We begin with a 75-residue minibinder and its target, a HEPN domain-containing protein from Eubacteriales.

The starting design: MEKPDANISIEIEDGKLVLVIETPDGLIIRVLGENKYEVYLPNDPEPIDIEDPDDIEELKKLVEELLKKYVFKNQ

The target: MKDDKLTGDYRVCVNEADAFLSVAKYCVRSIEDFLGGKMYPFAVNISFACELYLKAVMIRRSTGSEYVRGHDLKQLFESLEAGDRDEIRQMYEKKCPVPLEQLLEESGKAFEEWRYALEKAASINVTGILAFAEVLQSFVKKYSENS

Backbone model:
């Protein structure tokens, strides 16, 4: 068991996630930015924000698993409590037609693999991962509203 | 409110980034460069290389509109 779980502060993860999401949106504000080489950094920064929001949910619930680590969004999402997963899925389905499970299977490793890999075909669903980040942001925002 | 009616992805092919847009009509637009576009019609596995400058300009405008609508959204 991790002795430091009680000292964790989910708000640190939320603040960091908000920062990465804000940087991505601020730095890519036109088609010229996007097509001019910022598509990949945009998607990677949003994926990292998703990771940090998911970790904030884990810290808030104290339900994190010692064997769930790293950057795979599918594994992080699957480690959440079922009620949280269901609520996040419902919120996401209102914003994106691609099923969340498919998004996570196809795009959930973007931060881990795309940071170092140009050797093989890979894909990241930009509209899906952006929708997921915004849903997660809305989800964790409720914590500060309810204390 | 209704779900977004287009899907935008990034693919890596042979070390190159490709922007991929799927429209609600099932059209797939692949942007491989500033003036290099491929279009897949619904249910047709063979792409159409777009060479006509006027058609390329129309595709650029469509791509810009979709990015503004679904990615930038006056963020």
């Amino acid at each position: 068991m991790k002795d430091d779980k009680l000292t964790g502060d989910y708000r640190v993860c939320v603040n960091e996630a908000d920062a990465f999401l804000s940087v991505a949106k601020y730095c890519v504000r036109s088609i010229e930015d996007f097509l001019g080489g910022k598509m990949y950094p945009f998607a990677v920064n949003i994926s990292f924000a998703c990771e940090l929001y998911l970790k904030a949910v884990m810290i808030r619930r104290s339900t994190g698993s010692e064997y769930v680590r790293g950057h795979d969004l599918k594994q992080l999402f699957e480690s959440l409590e079922a009620g949280d997963r269901d609520e996040i899925r419902q919120m996401y389905e209102k914003k994106c037609p691609v099923p969340l499970e498919q998004l996570l299977e196809e795009s959930g490793k973007a931060f881990e693999e795309w940071r170092y890999a140009l050797e093989k075909a890979a894909s990241i669903n930009v509209t899906g991962i952006l929708a997921f980040a915004e849903v997660l942001q809305s989800f964790v925002k409720k914590y500060s509203e309810n204390s | 409110m209704e779900k977004p009616d287009a899907n935008i992805s990034i693919e890596i092919e042979d070390g190159k980034l490709v922007l991929v847009i799927e429209t609600p009509d099932g059209l797939i637009i692949r942007v491989l460069g500033e003036n290099k576009y491929e279009v897949y019609l619904p249910n047709d596995p063979e792409p159409i290389d777009i060479e006509d400058p006027d058609d390329i300009e129309e595709l650029k405008k469509l791509v810009e509109e979709l990015l503004k609508k679904y990615v930038f959204k006056n963020q």

Every structure and binding change here is a computational prediction rather than an observation.

The binder's first strand pairs, backbone to backbone, with the target between Ala122 and Thr127. Side chains from its first two strands rest on the target's Phe34, Met39, Tyr40 and Trp114, while its helix and the following loop cover the target's Val28 to Ile31. Each new design is compared with the best so far, the parent sequence.

## Ile10His and Phe72Ser

Should Ile10His and Phe72Ser be made, predicted recognition of the target deteriorates sharply. In the parent sequence, Ile10 on the first strand sits against the target's Met39, Trp114 and Val126, and Phe72, just past the helix, covers its Val28 to Ser30 and Phe34. Making both polar may cost too much hydrophobic contact, but no reliable bound arrangement emerges, and we cannot divide the blame.

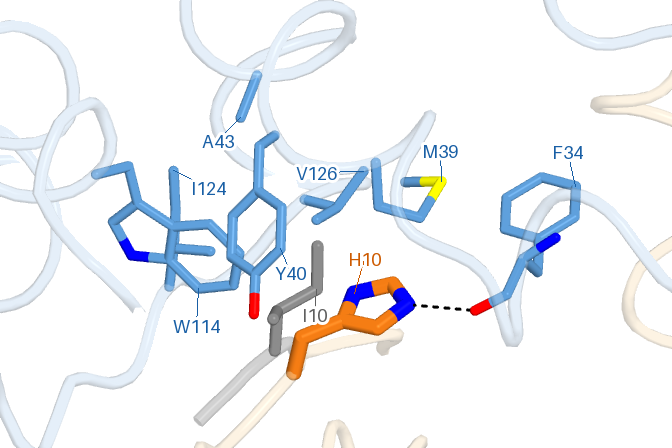
Ile10His, with the old side chain gray, the new one orange, and target residues including Met39, Trp114 and Val126 blue. Dashes in these pictures mark polar contacts in a single prediction; a bond that most other predictions lack is treated as absent in the text.

## Glu2Asp and Ala6Trp

Here we examine Glu2Asp with Ala6Trp. Predicted binding is essentially unaffected. Both lie in the binder's opening loop, where the old residues hardly engage. The aspartate only grazes the target's Lys94, and the tryptophan its Pro97 and Thr127.

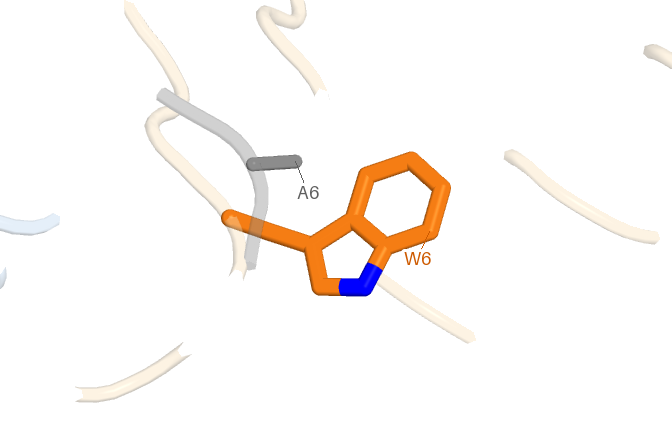
Ala6Trp, with no target residue near enough to draw.

## Ile8Gln

The Ile8Gln form of the binder is predicted to grip the target less tightly. On the first strand, glutamine trades packing against the target's Thr127 for a side-chain hydrogen bond, and the backbone pairing with that residue is lost. The new bond apparently does not repay the loss.

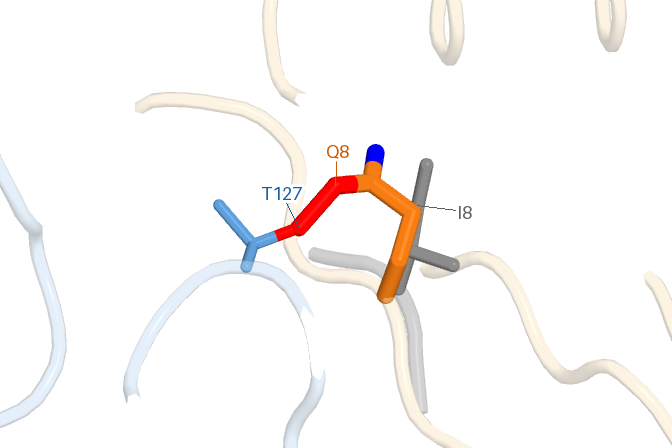
Ile8Gln beside the target's Thr127.

## Lys3Met and Ile10Ala

Should we make Lys3Met and Ile10Ala, recognition is expected to improve. Methionine keeps the opening loop on the target's Pro97 but gives up its Glu93 and Lys94. Alanine preserves the strand pairing and still touches the target's Met39, while the binder's Leu17 now reaches that residue and the target's Trp114. A smaller side chain may let the sheet settle differently, though neither change is isolated here. Both enter the parent sequence.

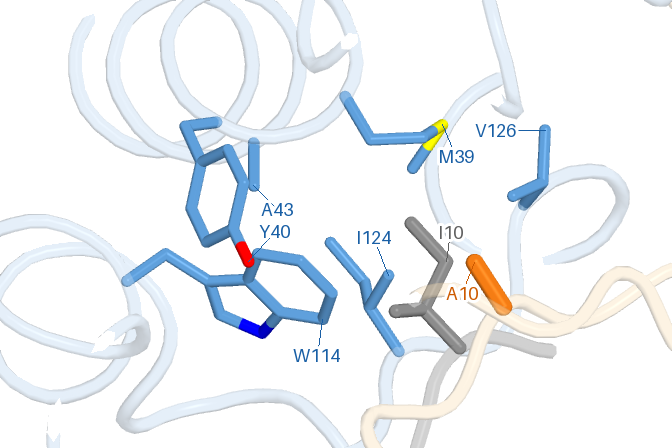
Ile10Ala among the target's Met39, Trp114, Ile124 and Val126.

## Ile8Leu

Now consider Ile8Leu. Computed binding stays about the same. Leucine retains the backbone bonds to the target's Val126 and Thr127 and the packing on the latter, so one aliphatic side chain seems to stand in for another. We keep isoleucine.

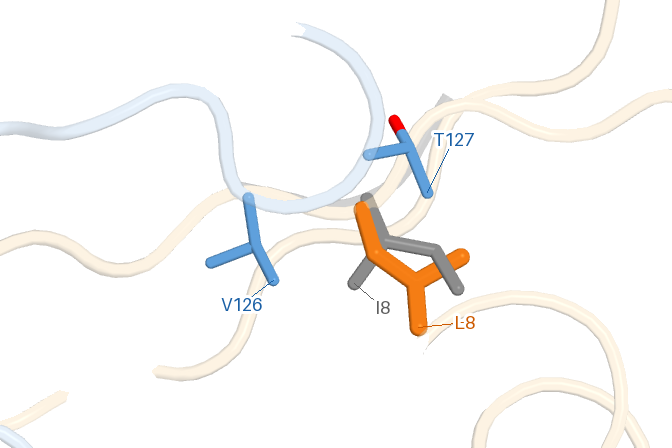
Ile8Leu next to the target's Val126 and Thr127.

## Asn7Pro and Tyr70Asp

The form carrying Asn7Pro and Tyr70Asp has a weaker predicted grip. The binder's Asn7 hydrogen-bonds to the target's Asn125 and Thr127; proline loses both bonds and generally suits strands poorly. Helix position 70 only brushes the target's Thr127 either way, making proline the likelier, though unproven, cause.

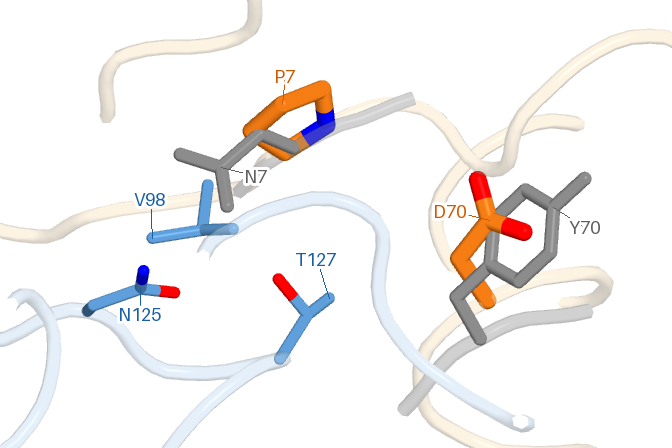
Asn7Pro and Tyr70Asp with the target's Val98, Asn125 and Thr127.

## Leu17Val

Should Leu17Val be made, modelled recognition improves. On the second strand, valine keeps the target's Met39 and Tyr40 and exchanges its Trp114 for Leu35, while the binder's Ala10 picks up that tryptophan. Valine favors strands, and its shorter shape may fit this hydrophobic patch better. We carry it forward.

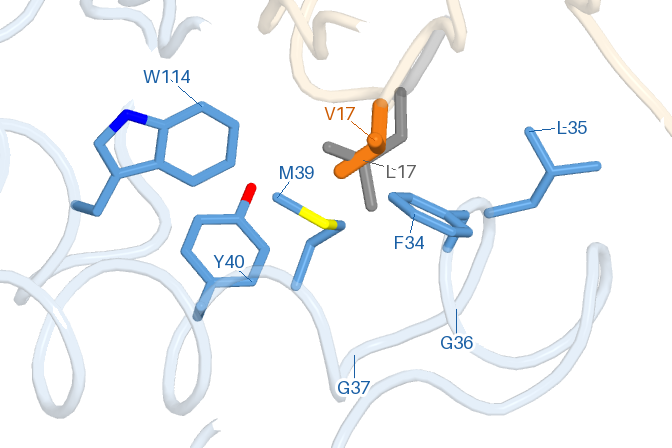
Leu17Val amid the target's Leu35, Met39, Tyr40 and Trp114.

## Ile8Gln and Ile12Lys

Here Ile8Gln is paired with Ile12Lys. Predicted binding is greatly diminished, and no dependable complex results. The binder's Ile12, on the first strand, normally nestles against the target's Tyr40, Trp114 and Ala122. Burying a charge there plausibly adds to the penalty we saw for glutamine alone.

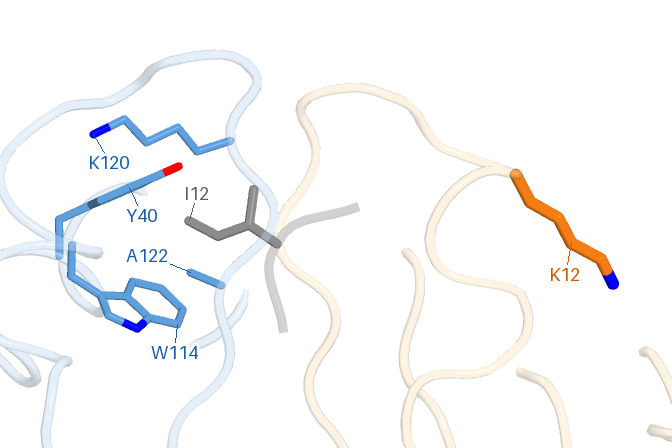
Ile12Lys laid onto the parent's pose, near the target's Tyr40, Trp114, Lys120 and Ala122.

## Ile12Trp and Phe72Asn

With Ile12Trp and Phe72Asn, the binder is predicted to hold far less tightly. Tryptophan keeps the strand pairing and reaches the target's Ala117, but no longer rests on its Trp114. Asparagine holds none of the phenylalanine's contacts. Either disruption, or both, could explain the drop.

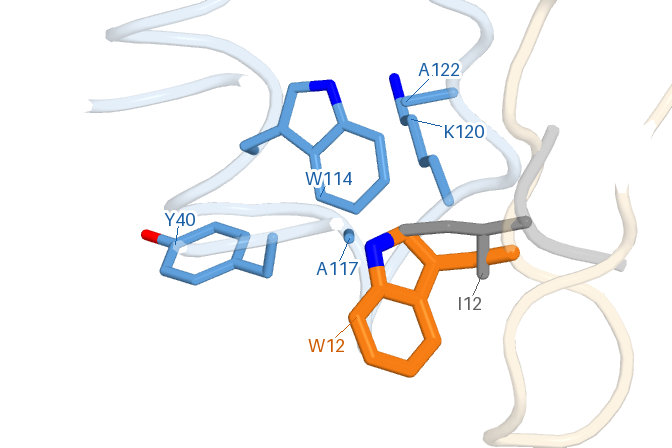
Ile12Trp with the target's Tyr40, Trp114, Ala117 and Ala122.

## Ser9Arg and Leu67Gln

If we make Ser9Arg and Leu67Gln, recognition is expected to deteriorate. Strand position 9 only skims the target before and after. On the helix, glutamine gains a hydrogen bond to the backbone of the target's Val28 but loses leucine's contact with its Ile31. That hydrophobic loss is the likelier cause.

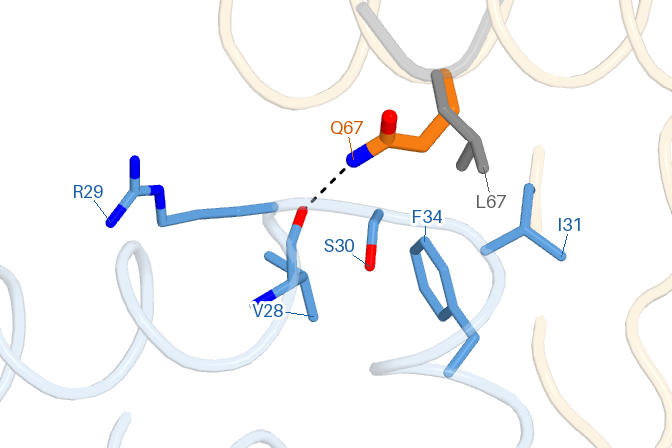
Leu67Gln facing the target's Val28, Ile31 and Phe34.

## Pro4Met and Gln75Phe

Next we examine Pro4Met with Gln75Phe. Computed binding is enhanced. Where proline made only glancing contact, methionine forms a backbone hydrogen bond with the target's Lys95 and lies against its Cys96 and Thr127. At the binder's previously unengaged last position, phenylalanine meets the target's Lys25, Val28, Arg29 and Leu130. Both ends seem to bury more nonpolar surface, and both changes join the parent sequence, their separate shares unknown.

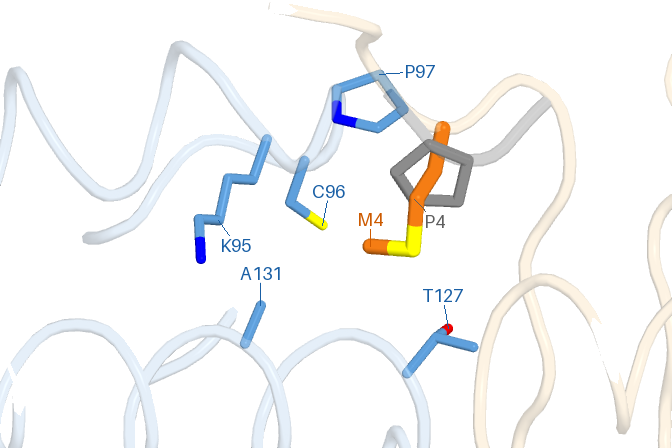
Pro4Met alongside the target's Lys95, Cys96, Pro97 and Thr127.

## Glu11Lys and Val63Ala

The Glu11Lys and Val63Ala form is modelled to grip about as tightly. Strand position 11 touches the target's Ser123 with either charge, and alanine loosens the helix's contact with the target's Ile31 at no evident net cost. Neither change is kept.

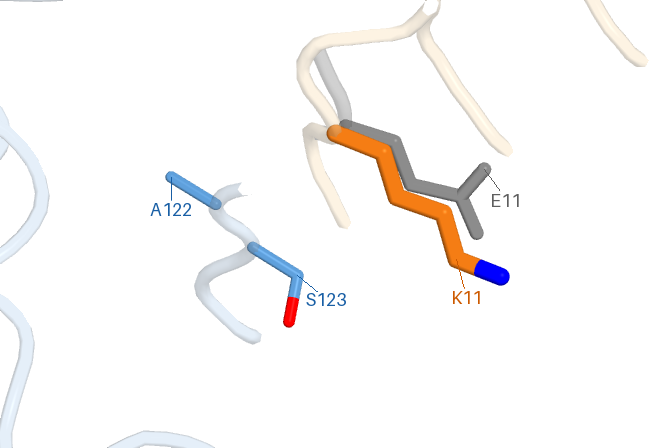
Glu11Lys by the target's Ala122 and Ser123.

## Met4Trp

Should Met4Trp be made, predicted recognition declines. Tryptophan finds no lasting contact, forfeiting the backbone bond to the target's Lys95 and the packing on its Cys96 and Thr127. The rigid ring is probably too bulky for a spot that flexible methionine fits.

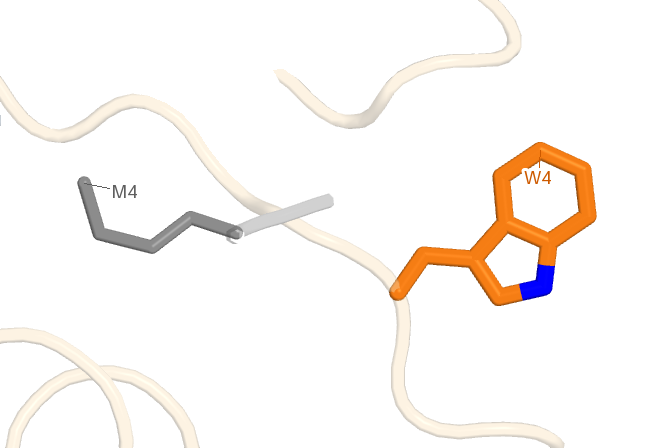
Met4Trp, with the old binder laid onto the new pose and no target residue close enough to show.

## Met3Lys

Here we look at the reversal Met3Lys. Modelled binding is little affected, although lysine regains the backbone of the target's Glu93 and touches its Lys94. This hints that Ile10Ala drove the earlier paired gain, though the surrounding sequence now differs. Methionine stays.

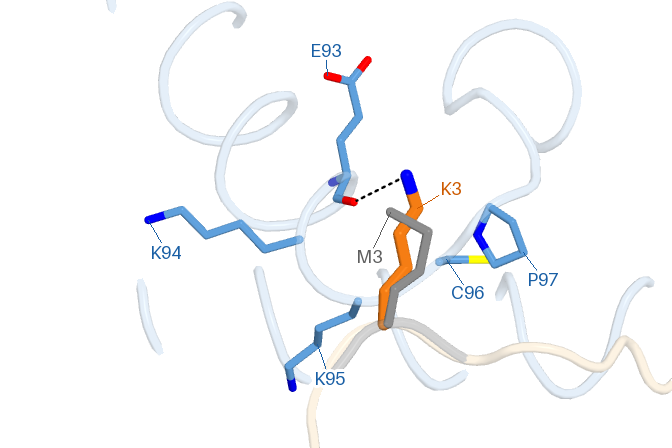
Met3Lys along the target's Glu93 to Pro97.

## Ile12Val

The Ile12Val binder is predicted to hold about as firmly. Valine keeps the target's Tyr40, Trp114 and Ala122, so a slightly smaller branched side chain appears sufficient. The parent sequence is unchanged.

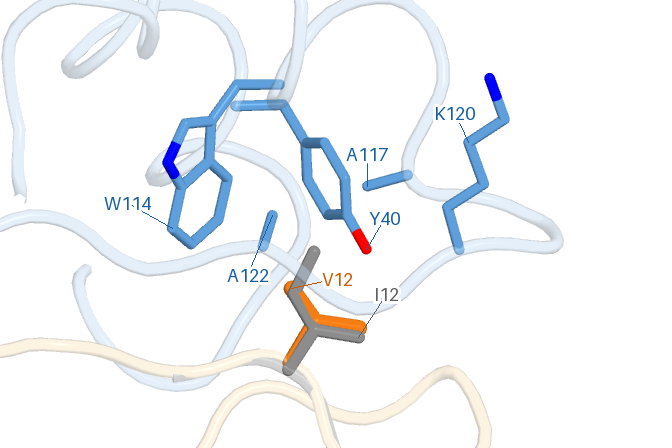
Ile12Val against the target's Tyr40, Trp114 and Ala122.

## Val71Thr and Phe75Arg

If Val71Thr and Phe75Arg are made, computed recognition worsens. On the helix, threonine keeps the target's Leu130 but loses its Val126. Arginine gives up the terminal aromatic packing and brings a positive charge near the target's Lys25. Lost packing and repulsion may both contribute.

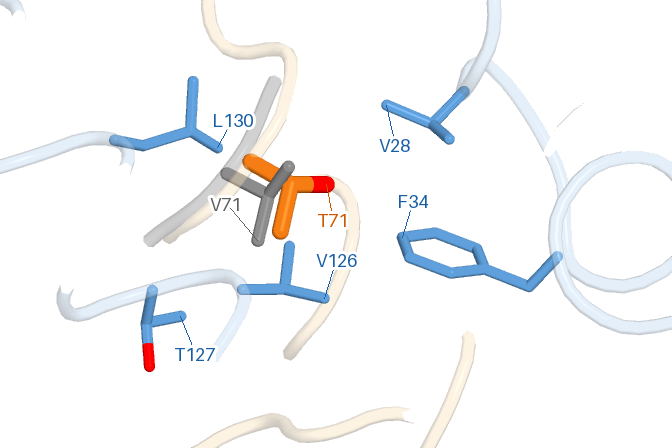
Val71Thr near the target's Val28, Phe34, Val126 and Leu130.

## Met4Trp and Phe72Tyr

Now take Met4Trp with Phe72Tyr. Predicted binding is diminished. Tryptophan touches the target's Pro97 but again loses methionine's contacts. Tyrosine hydrogen-bonds to the backbone of the target's Arg29 while leaving its Val28, Ser30 and Phe34. Since Met4Trp is unfavorable alone, tyrosine's own effect remains uncertain.

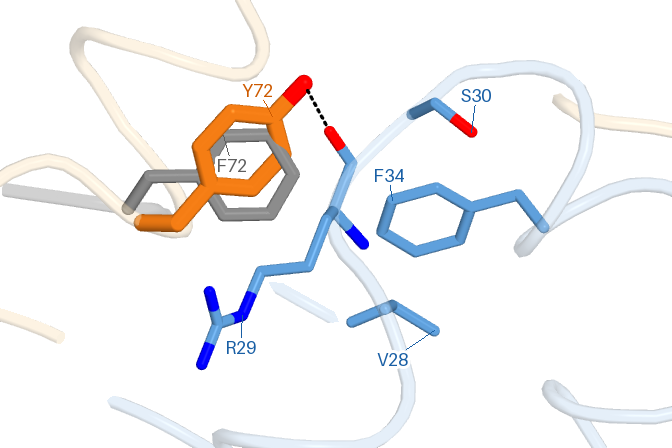
Phe72Tyr with the target's Val28, Arg29, Ser30 and Phe34.

## Asn35Asp

The Asn35Asp form has much the same predicted grip. This binder loop position makes no stable contact with the target, neutral or charged, and the change is not kept.

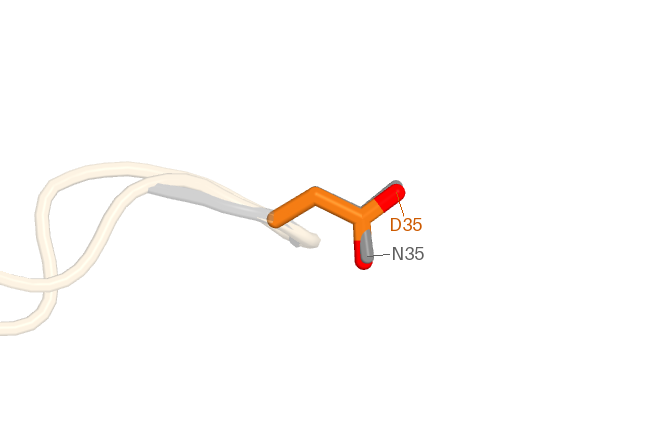
Asn35Asp, with no target residue within drawing range.

## What the predictions favor

The best design overall carries Lys3Met, Pro4Met, Ile10Ala, Leu17Val and Gln75Phe. It is predicted to bind far better than the start, with a confidently modelled interface.

Its sequence: MEMMDANISAEIEDGKVVLVIETPDGLIIRVLGENKYEVYLPNDPEPIDIEDPDDIEELKKLVEELLKKYVFKNF

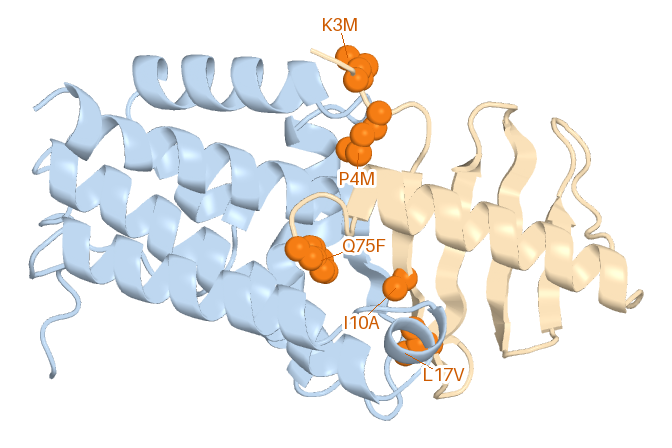
The final complex, with the target pale blue, the binder pale orange, and side chains that differ from the start as orange spheres.

The predictions favor a binder whose strand pairs with the target from Ala122 to Thr127, with hydrogen-bonding asparagine at binder position 7 and isoleucine or leucine at 8. Facing the target's Met39, Tyr40 and Trp114, they favor compact nonpolar side chains: alanine at binder position 10, isoleucine or valine at 12, and valine at 17.

Further along, the binder's Leu67, Val71, Phe72 and Phe75 give hydrophobic cover to the target's Val28, Ile31, Phe34 and Leu130, while the binder's flexible Met4 secures the opening loop. Binder positions 2, 3, 6, 11, 35 and 63 appear to tolerate the changes tried.

The predictions argue most directly against glutamine at 8 and tryptophan at 4. With less certainty, because those changes come in pairs, they also discourage proline at 7, histidine at 10, charge or bulk at 12, and polar replacements at 67, 71, 72 and 75, including a positive charge beside the target's Lys25.